Designing a minibinder against Streptomyces barstar

The target is a Streptomyces protein annotated as barstar (barnase inhibitor), or possibly one domain of it. Its site combines aromatic side chains, acidic loops and a pair of arginines on a strand.

Target sequence: MMKPLHSEIDAWARSFTGKLDYLDFASSRLSLPDWLAVARLFRPSFVEVSGCVLWDRVYEPKNFQAWYTELDGAATAIESVLNRARLWQFIDIDGEEDEKAINALAGDIAFFWRKSLEADFPEKEFEVSIIDIGDGPEVGFIVRRPQEYSPHVSP

Starting binder, 88 residues: MEDYEEVVERQKRRVAPALEAIKEIAGEKFKEAEEEIYEAFRRFLDAVEEGEMTLRKARRQLGKAIRKILIKLGIEGRLDRVLVKLED

Predicted starting complex, target first:
């Protein structure tokens, strides 16, 4: 069952005599570049660098190398720090309704990211998560890596 | 439960590493935005002291201000270096 997206969409639609919905709302506000930028957030590019899979947006070679050195090349740790789309950085949130709506948006982004990663790297397994450590939702991911130990060690 | 002095002092300690991270990544460029940087942190502490907004909203505003400053300095690509310090 589809939940209402946001009361501002409903309020806008009510100001017209026809049946308008979320797509009309978006169409009335967004240019083609706006659509492309939003789409890129939902279906981004990823790169593989030094054993890490990274959201291409967060890869800056000097900053990556600094983290690589600081974390002793631990790929999961590096991914954990860098692969974070902090939605609250780009989207204004004001009040309880906005807090709920942006968490729902984070869920949708996480769903698309998981499917995109699986499609782009079918040989890898990912953990895609929504994190909120006090400032608002973030979508992040890491590659799951098998434990390194002797294959003959019993459980 | 806590009085405002204890909350403000705790928040001051929690954000200090982020300020130091900005100094570190900006290097000589720090002077170009020094007053704006300190003003962003001052506004955060004032918001905590006054209690008009939630801590969550105040921290979010600080993080956004930091991003704007780093863009002006041409080092936005290192925003993660600062924000992880705010998260601690």
């Amino acid at each position: 069952m589809m939940k209402p997206l946001h009361s501002e969409i409903d309020a806008w639609a009510r100001s017209f005599t026809g049946k308008l919905d979320y797509l009309d709302f978006a169409s009335s506000r967004l240019s083609l570049p706006d659509w492309l930028a939003v789409a890129r957030l939902f279906r981004p590019s990823f790169v593989e660098v030094s054993g890490c899979v990274l959201w291409d947006r967060v890869y800056e070679p000097k900053n990556f190398q600094a983290w690589y050195t600081e974390l002793d090349g631990a790929a999961t740790a590096i991914e954990s720090v860098l692969n974070r789309a902090r939605l609250w950085q780009f989207i204004d949130i004001d009040g309880e309704e906005d807090e709920k709506a942006i968490n729902a948006l984070a869920g949708d982004i996480a769903f698309f990211w998981r499917k995109s990663l699986e499609a782009d790297f079918p040989e890898k397994e990912f953990e895609v998560s929504i994190i909120d450590i006090g400032d608002g939702p973030e979508v992040g991911f890491i590659v799951r890596r098998p434990q390194e130990y002797s294959p003959h060690v019993s459980p | 439960m806590e009085d405002y002095e204890e909350v403000v002092e705790r928040q001051k300690r929690r954000v200090a590493p982020a300020l130091e991270a900005i100094k570190e990544i900006a290097g000589e460029k720090f002077k170009e935005a020094e007053e704006e940087i300190y003003e962003a942190f001052r506004r955060f502490l004032d918001a905590v002291e006054e209690g008009e907004m939630t801590l969550r909203k105040a921290r979010r505003q600080l993080g956004k201000a930091i991003r704007k400053i780093l863009i002006k300095l041409g080092i936005e690509g290192r925003l993660d270096r600062v924000l992880v310090k705010l998260e601690d």

The binder's third helix lies against target Trp88, Gln89 and Phe90 and extends basic side chains toward the surrounding acids. Its fourth helix meets target Asn63, Trp67, Glu70, Arg84 and Arg86. All structures and binding effects here are computed, so experiments might show something different. The starting design is the first running best.

1. With lysine in place of both Arg60 and Arg78, and isoleucine in place of Leu79, the predicted effect on the binder is negative. In helix 3, Arg60 rests against target Trp88 and Ile93, pairs with Glu99 and hydrogen-bonds to the Asp135 backbone, while the other two residues only graze the target. Lysine may be unable to bridge so many partners, but the variant has no reliable pose to confirm this.

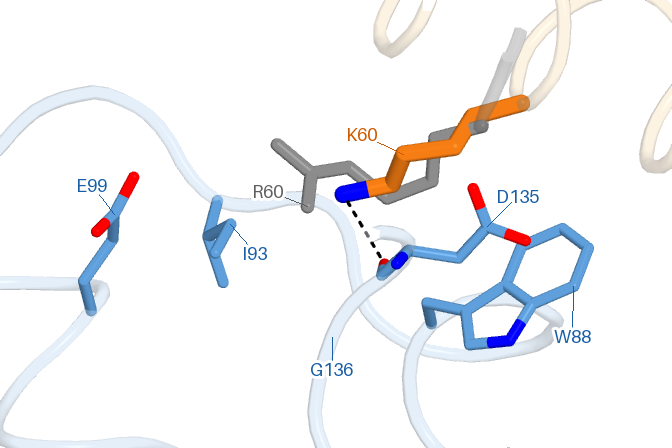
Lysine (orange) in place of binder Arg60 (gray), with target Trp88, Ile93, Glu99 and Asp135 in blue. These views use one predicted model apiece and draw its polar contacts as dashes; a bond that most other predictions lack is treated as absent in the text.

2. Asparagine in place of binder Gly63, with tyrosine in place of both Lys64 and Arg81, has a strongly negative predicted effect. Gly63 hydrogen-bonds through its backbone to target Gln89, while Lys64 and Arg81 form salt bridges with target Asp92 and Glu70, respectively. The variant cannot be placed confidently, so lost charge pairs and added bulk are only likely explanations.

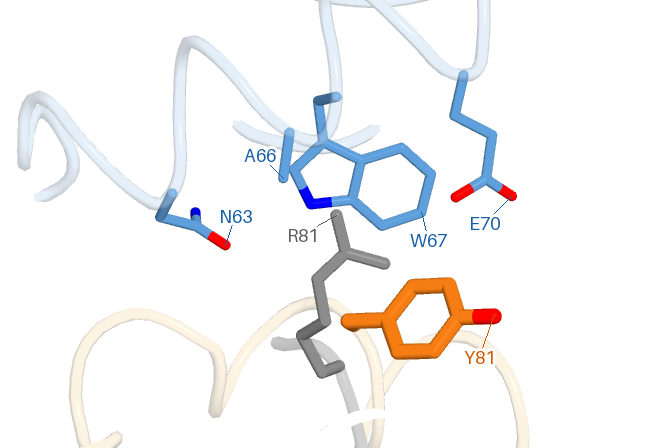
Tyrosine in place of binder Arg81, with target Asn63, Trp67 and Glu70.

3. This variant has glutamate in place of Arg59, lysine in place of Arg81 and isoleucine in place of Leu83. The predicted effect is negative, and the pose is uncertain. Arg59 pairs with target Asp135, which glutamate would probably repel. The conservative edits may matter too, since Arg81 lies against target Trp67 and Leu83 against target Arg86, Trp88 and Gln89.

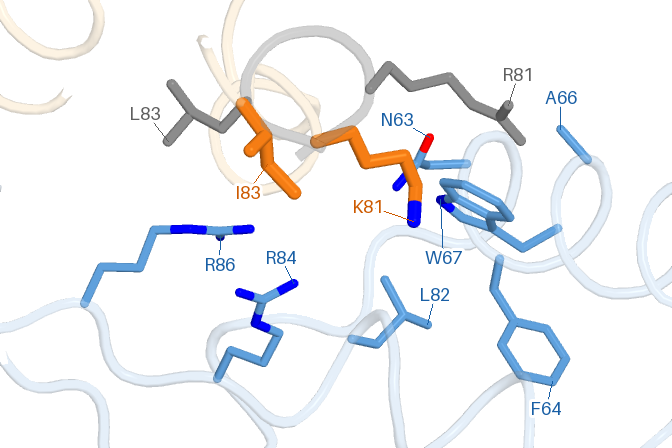
Lysine in place of binder Arg81 and isoleucine in place of Leu83, overlaid on the earlier pose with target Asn63, Trp67 and Arg86.

4. For leucine in place of binder Lys57, lysine in place of Arg78 and glycine in place of Leu83, the predicted effect is strongly negative. Leucine cannot keep the salt bridge to target Asp94, and glycine removes a packing side chain and may loosen helix 4. No dependable pose emerges, and the edits' contributions cannot be separated.

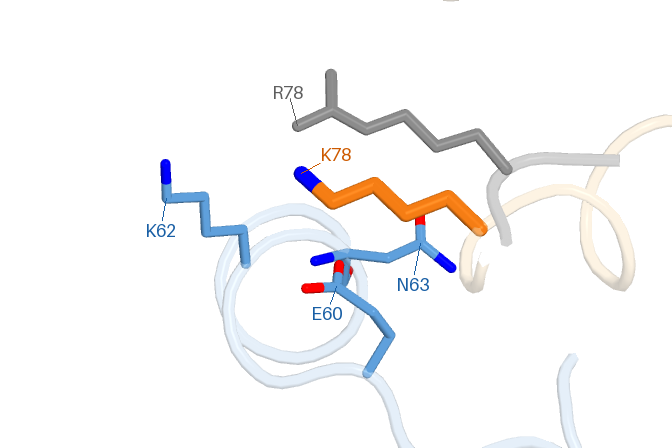
Lysine in place of binder Arg78, overlaid on the earlier pose with target Glu60, Lys62 and Asn63.

5. Tyrosine in place of binder Arg78, on its own, has a positive predicted effect. From the loop before helix 4, arginine only brushes target Lys62 and Asn63, whereas tyrosine settles against Asn63. Binder Arg60 also gains packing against target Asp135. The ring plausibly fits this surface better, and removing a positive charge near Lys62 may help. This variant becomes the running best.

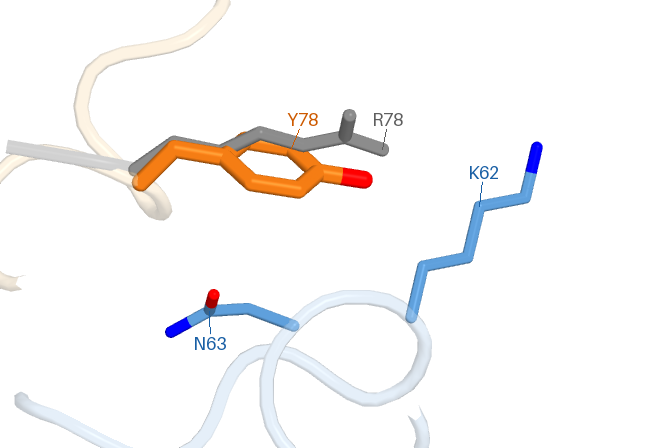
Tyrosine in place of binder Arg78, with target Lys62 and Asn63.

6. The binder next takes serine in place of Met1, alanine in place of Pro17 and glycine in place of Ala65, and the predicted effect is positive. None of these positions steadily touches the target, before or after. Elsewhere, binder Lys57 loses its salt bridge to target Asp94, Leu83 leaves target Gln89, and Glu87 nears the like-charged target Asp135. The contacts do not explain the gain, but all three edits carry forward.

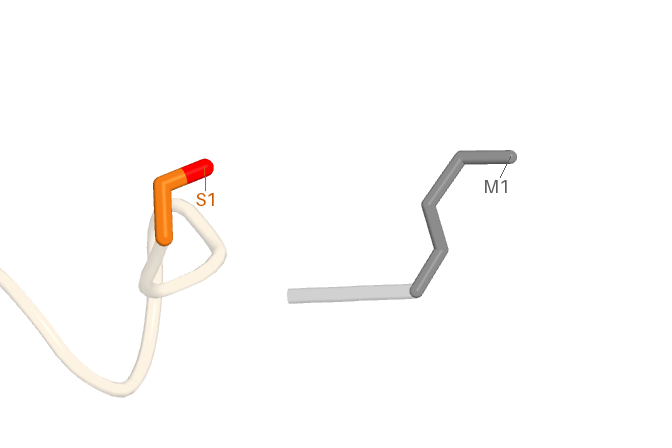
Serine in place of binder Met1, with the old binder overlaid on the new pose and no target residue nearby.

7. Isoleucine in place of binder Ala40 and leucine in place of Ile75 together give a positive predicted effect. Neither position, in helix 2 and a loop respectively, holds a lasting target contact. Binder Glu87 is no longer close to target Asp135, and altered packing within the binder may contribute. Both edits join the running best.

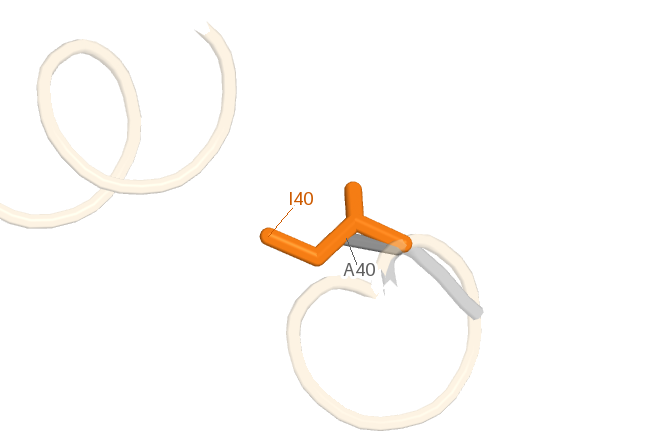
Isoleucine in place of binder Ala40, with no target residue close enough to draw.

8. The predicted effect of aspartate in place of binder Arg56 is negative. This helix 3 arginine forms salt bridges with target Glu99 and Asp132, hydrogen-bonds to the Gly134 backbone and lies along Gly134 and Asp135. Aspartate keeps only the packing against Gly134, and binder Arg60 loses its own bridge to Glu99. This acidic patch appears to favor a long, positively charged side chain.

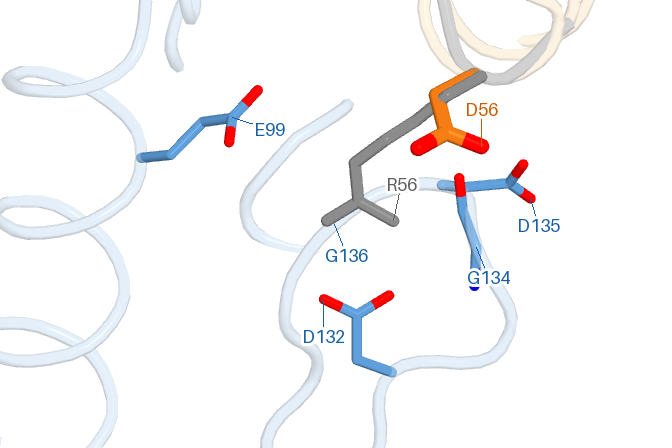
Aspartate in place of binder Arg56, with target Glu99, Asp132, Gly134 and Asp135.

9. Phenylalanine in place of binder Arg60 has a strongly negative predicted effect. The ring lies along target residues Gln89 to Asp92, giving up arginine's contacts with Trp88, Ile93, Glu99 and Asp135. Binder Arg56 loses target Asp132, and binder Gly63 and Lys64 lose target Gln89. New salt bridges, from binder Arg14 to target Asp135 and binder Lys57 to target Asp92, evidently do not compensate. Arginine's combination of packing, charge and hydrogen bonding seems to anchor this helix.

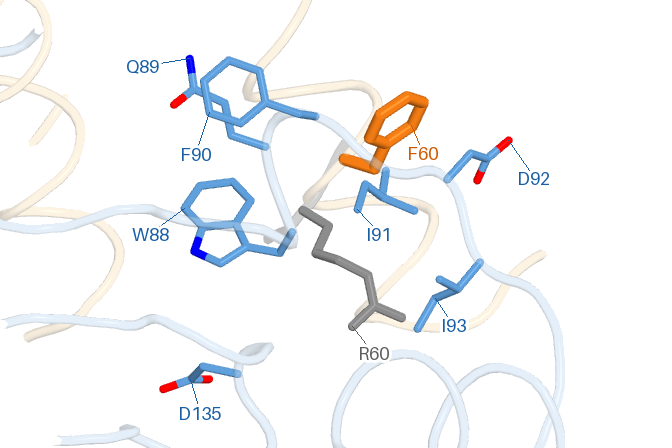
Phenylalanine in place of binder Arg60, with target Trp88 through Ile93 and Asp135.

10. With serine in place of binder Gly63, asparagine in place of Arg67 and glutamine in place of Glu76, the predicted effect is strongly negative. Ser63 lacks the backbone hydrogen bond to target Gln89, while Asn67 bonds to Gln89 but leaves target Phe90. Gln76 trades a salt bridge with target Arg57 for contacts with Val58, Asn63 and Trp67. The binder shifts, gaining contacts around the start of helix 4 while its Arg56 loses several with the acidic loop, apparently a poor exchange.

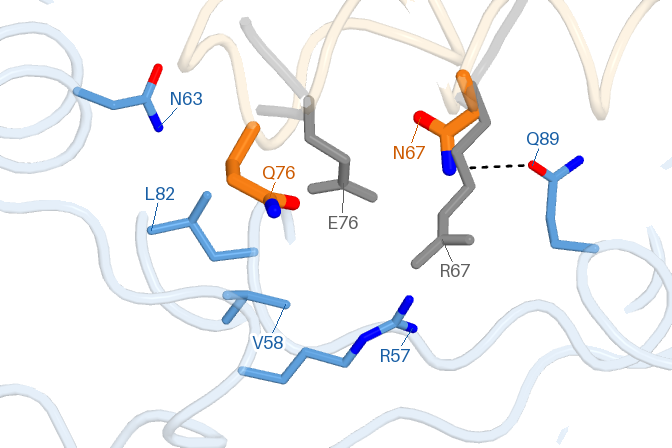
Glutamine in place of binder Glu76 and asparagine in place of Arg67, with the old binder overlaid on the new pose beside target Arg57, Val58, Asn63 and Gln89.

11. Tyrosine in place of binder Arg59, threonine in place of Lys64 and asparagine in place of Arg67 produce a large negative predicted effect. Helix 3 loses three positive charges, including the partners of target Asp135 and Asp92. Poorer charge matching is a reasonable inference, although the new contacts cannot be modelled with confidence.

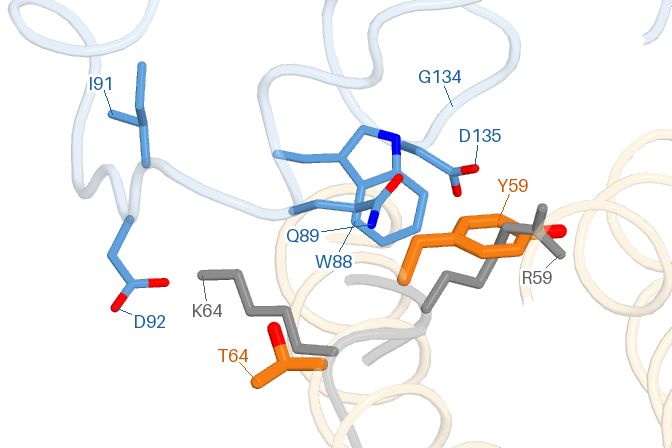
Tyrosine in place of binder Arg59 and threonine in place of Lys64, with target Gln89, Asp92 and Asp135.

12. This variant carries serine in place of Arg56 and methionine in place of Lys64, and its predicted effect is negative. Serine retains only the hydrogen bond to the target's Gly134 backbone. Methionine still rests on target Gln89 but cannot pair with Asp92. Binder Arg60 also loses its polar links to target Glu99 and Asp135, suggesting that neutral contacts alone serve this region less well.

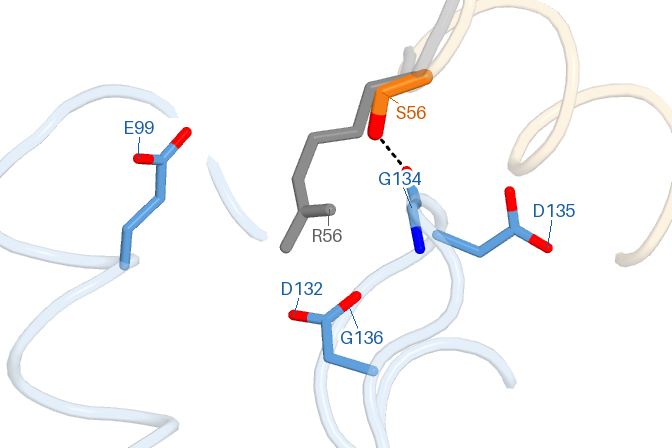
Serine in place of binder Arg56, with target Glu99, Asp132 and Gly134.

13. For proline in place of binder Arg56, glutamate in place of Asp80 and lysine in place of Arg81, the predicted effect is strongly negative. Proline touches only target Gly134 and may distort helix 3, and binder Arg60 again loses target Glu99. Glu80 exchanges hydrogen bonds to target Asn63 and Trp67 for a salt bridge with Arg86. Lys81 keeps target Trp67 and Glu70 but loses Asn63. Any of these changes could contribute.

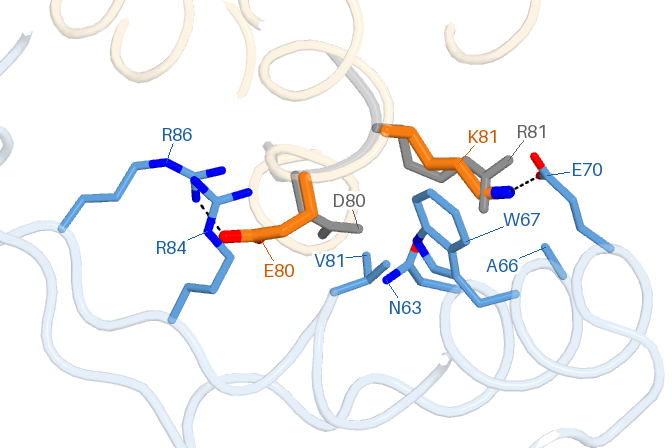
Lysine in place of binder Arg81 and glutamate in place of Asp80, with target Asn63, Trp67, Glu70 and Arg86.

14. Phenylalanine in place of binder Tyr78 is roughly neutral in its predicted effect. The ring still meets target Asn63 and also reaches Glu60 and Lys62, which suggests that the hydroxyl is dispensable. The running best keeps tyrosine.

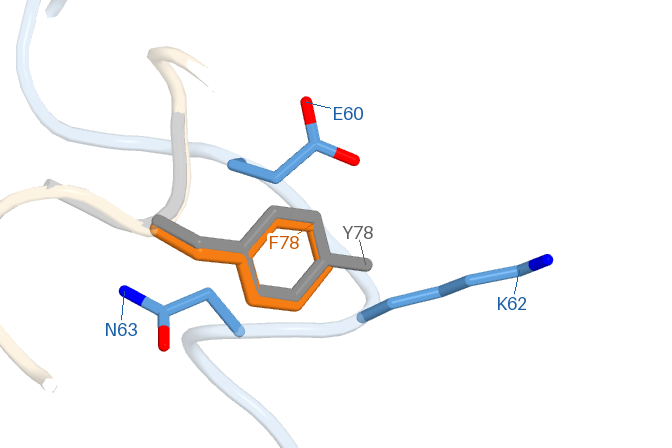
Phenylalanine in place of binder Tyr78, with target Glu60, Lys62 and Asn63.

15. Threonine in place of binder Asp80 with glutamine in place of Arg81 has a strongly negative predicted effect. Both original residues engage target Asn63 and Trp67, and Arg81 also pairs with target Glu70. The variant finds no trustworthy placement, perhaps because the neutral pair cannot hold helix 4 against this patch.

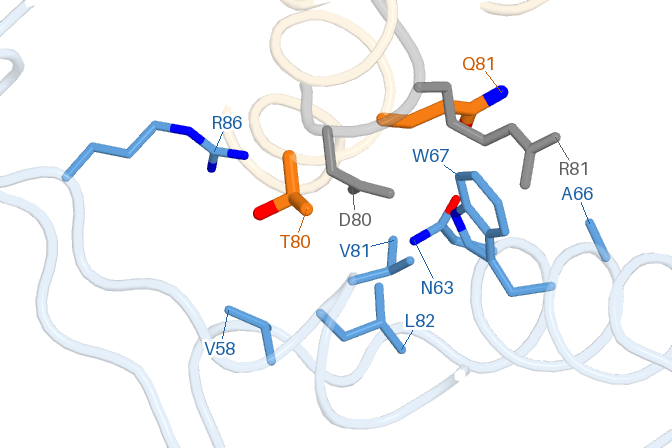
Threonine in place of binder Asp80 and glutamine in place of Arg81, with target Asn63, Trp67 and Arg86.

The overall best is variant 7, which carries Ser1, Ala17, Ile40, Gly65, Leu75 and Tyr78. It is predicted to be far better than the start, and its interface is modelled with confidence.

Final binder: SEDYEEVVERQKRRVAAALEAIKEIAGEKFKEAEEEIYEIFRRFLDAVEEGEMTLRKARRQLGKGIRKILIKLGLEGYLDRVLVKLED

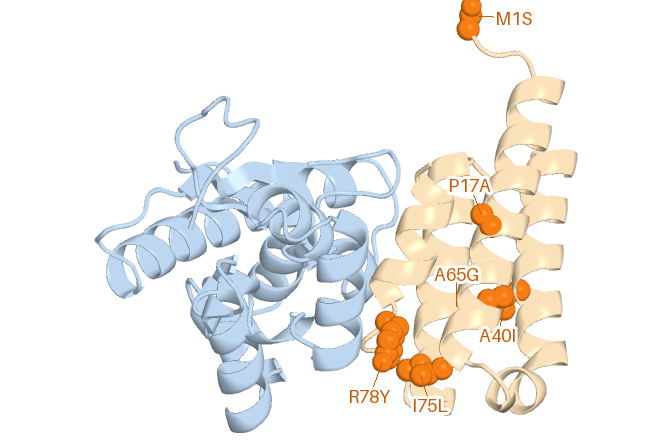
The final complex, with the target pale blue, the binder pale orange and side chains that differ from the start as orange spheres.

Against this target, the predictions favor a basic face on binder helix 3. The clearest evidence supports arginine at positions 56 and 60, reaching target Glu99 and the loop from Asp132 to Asp135. Combined edits suggest also keeping binder Arg59, Gly63, Lys64, Arg67 and Glu76. An aromatic ring is favored at binder position 78, beside target Asn63. On helix 4, again judging from combined edits, the predictions favor Asp80 and Arg81 against target Asn63, Trp67 and Glu70, and Leu83 against target Arg86. They leave room for gains away from the interface, but disfavor neutralizing or reversing the charges that face the target's acids, even when the replacement makes new contacts.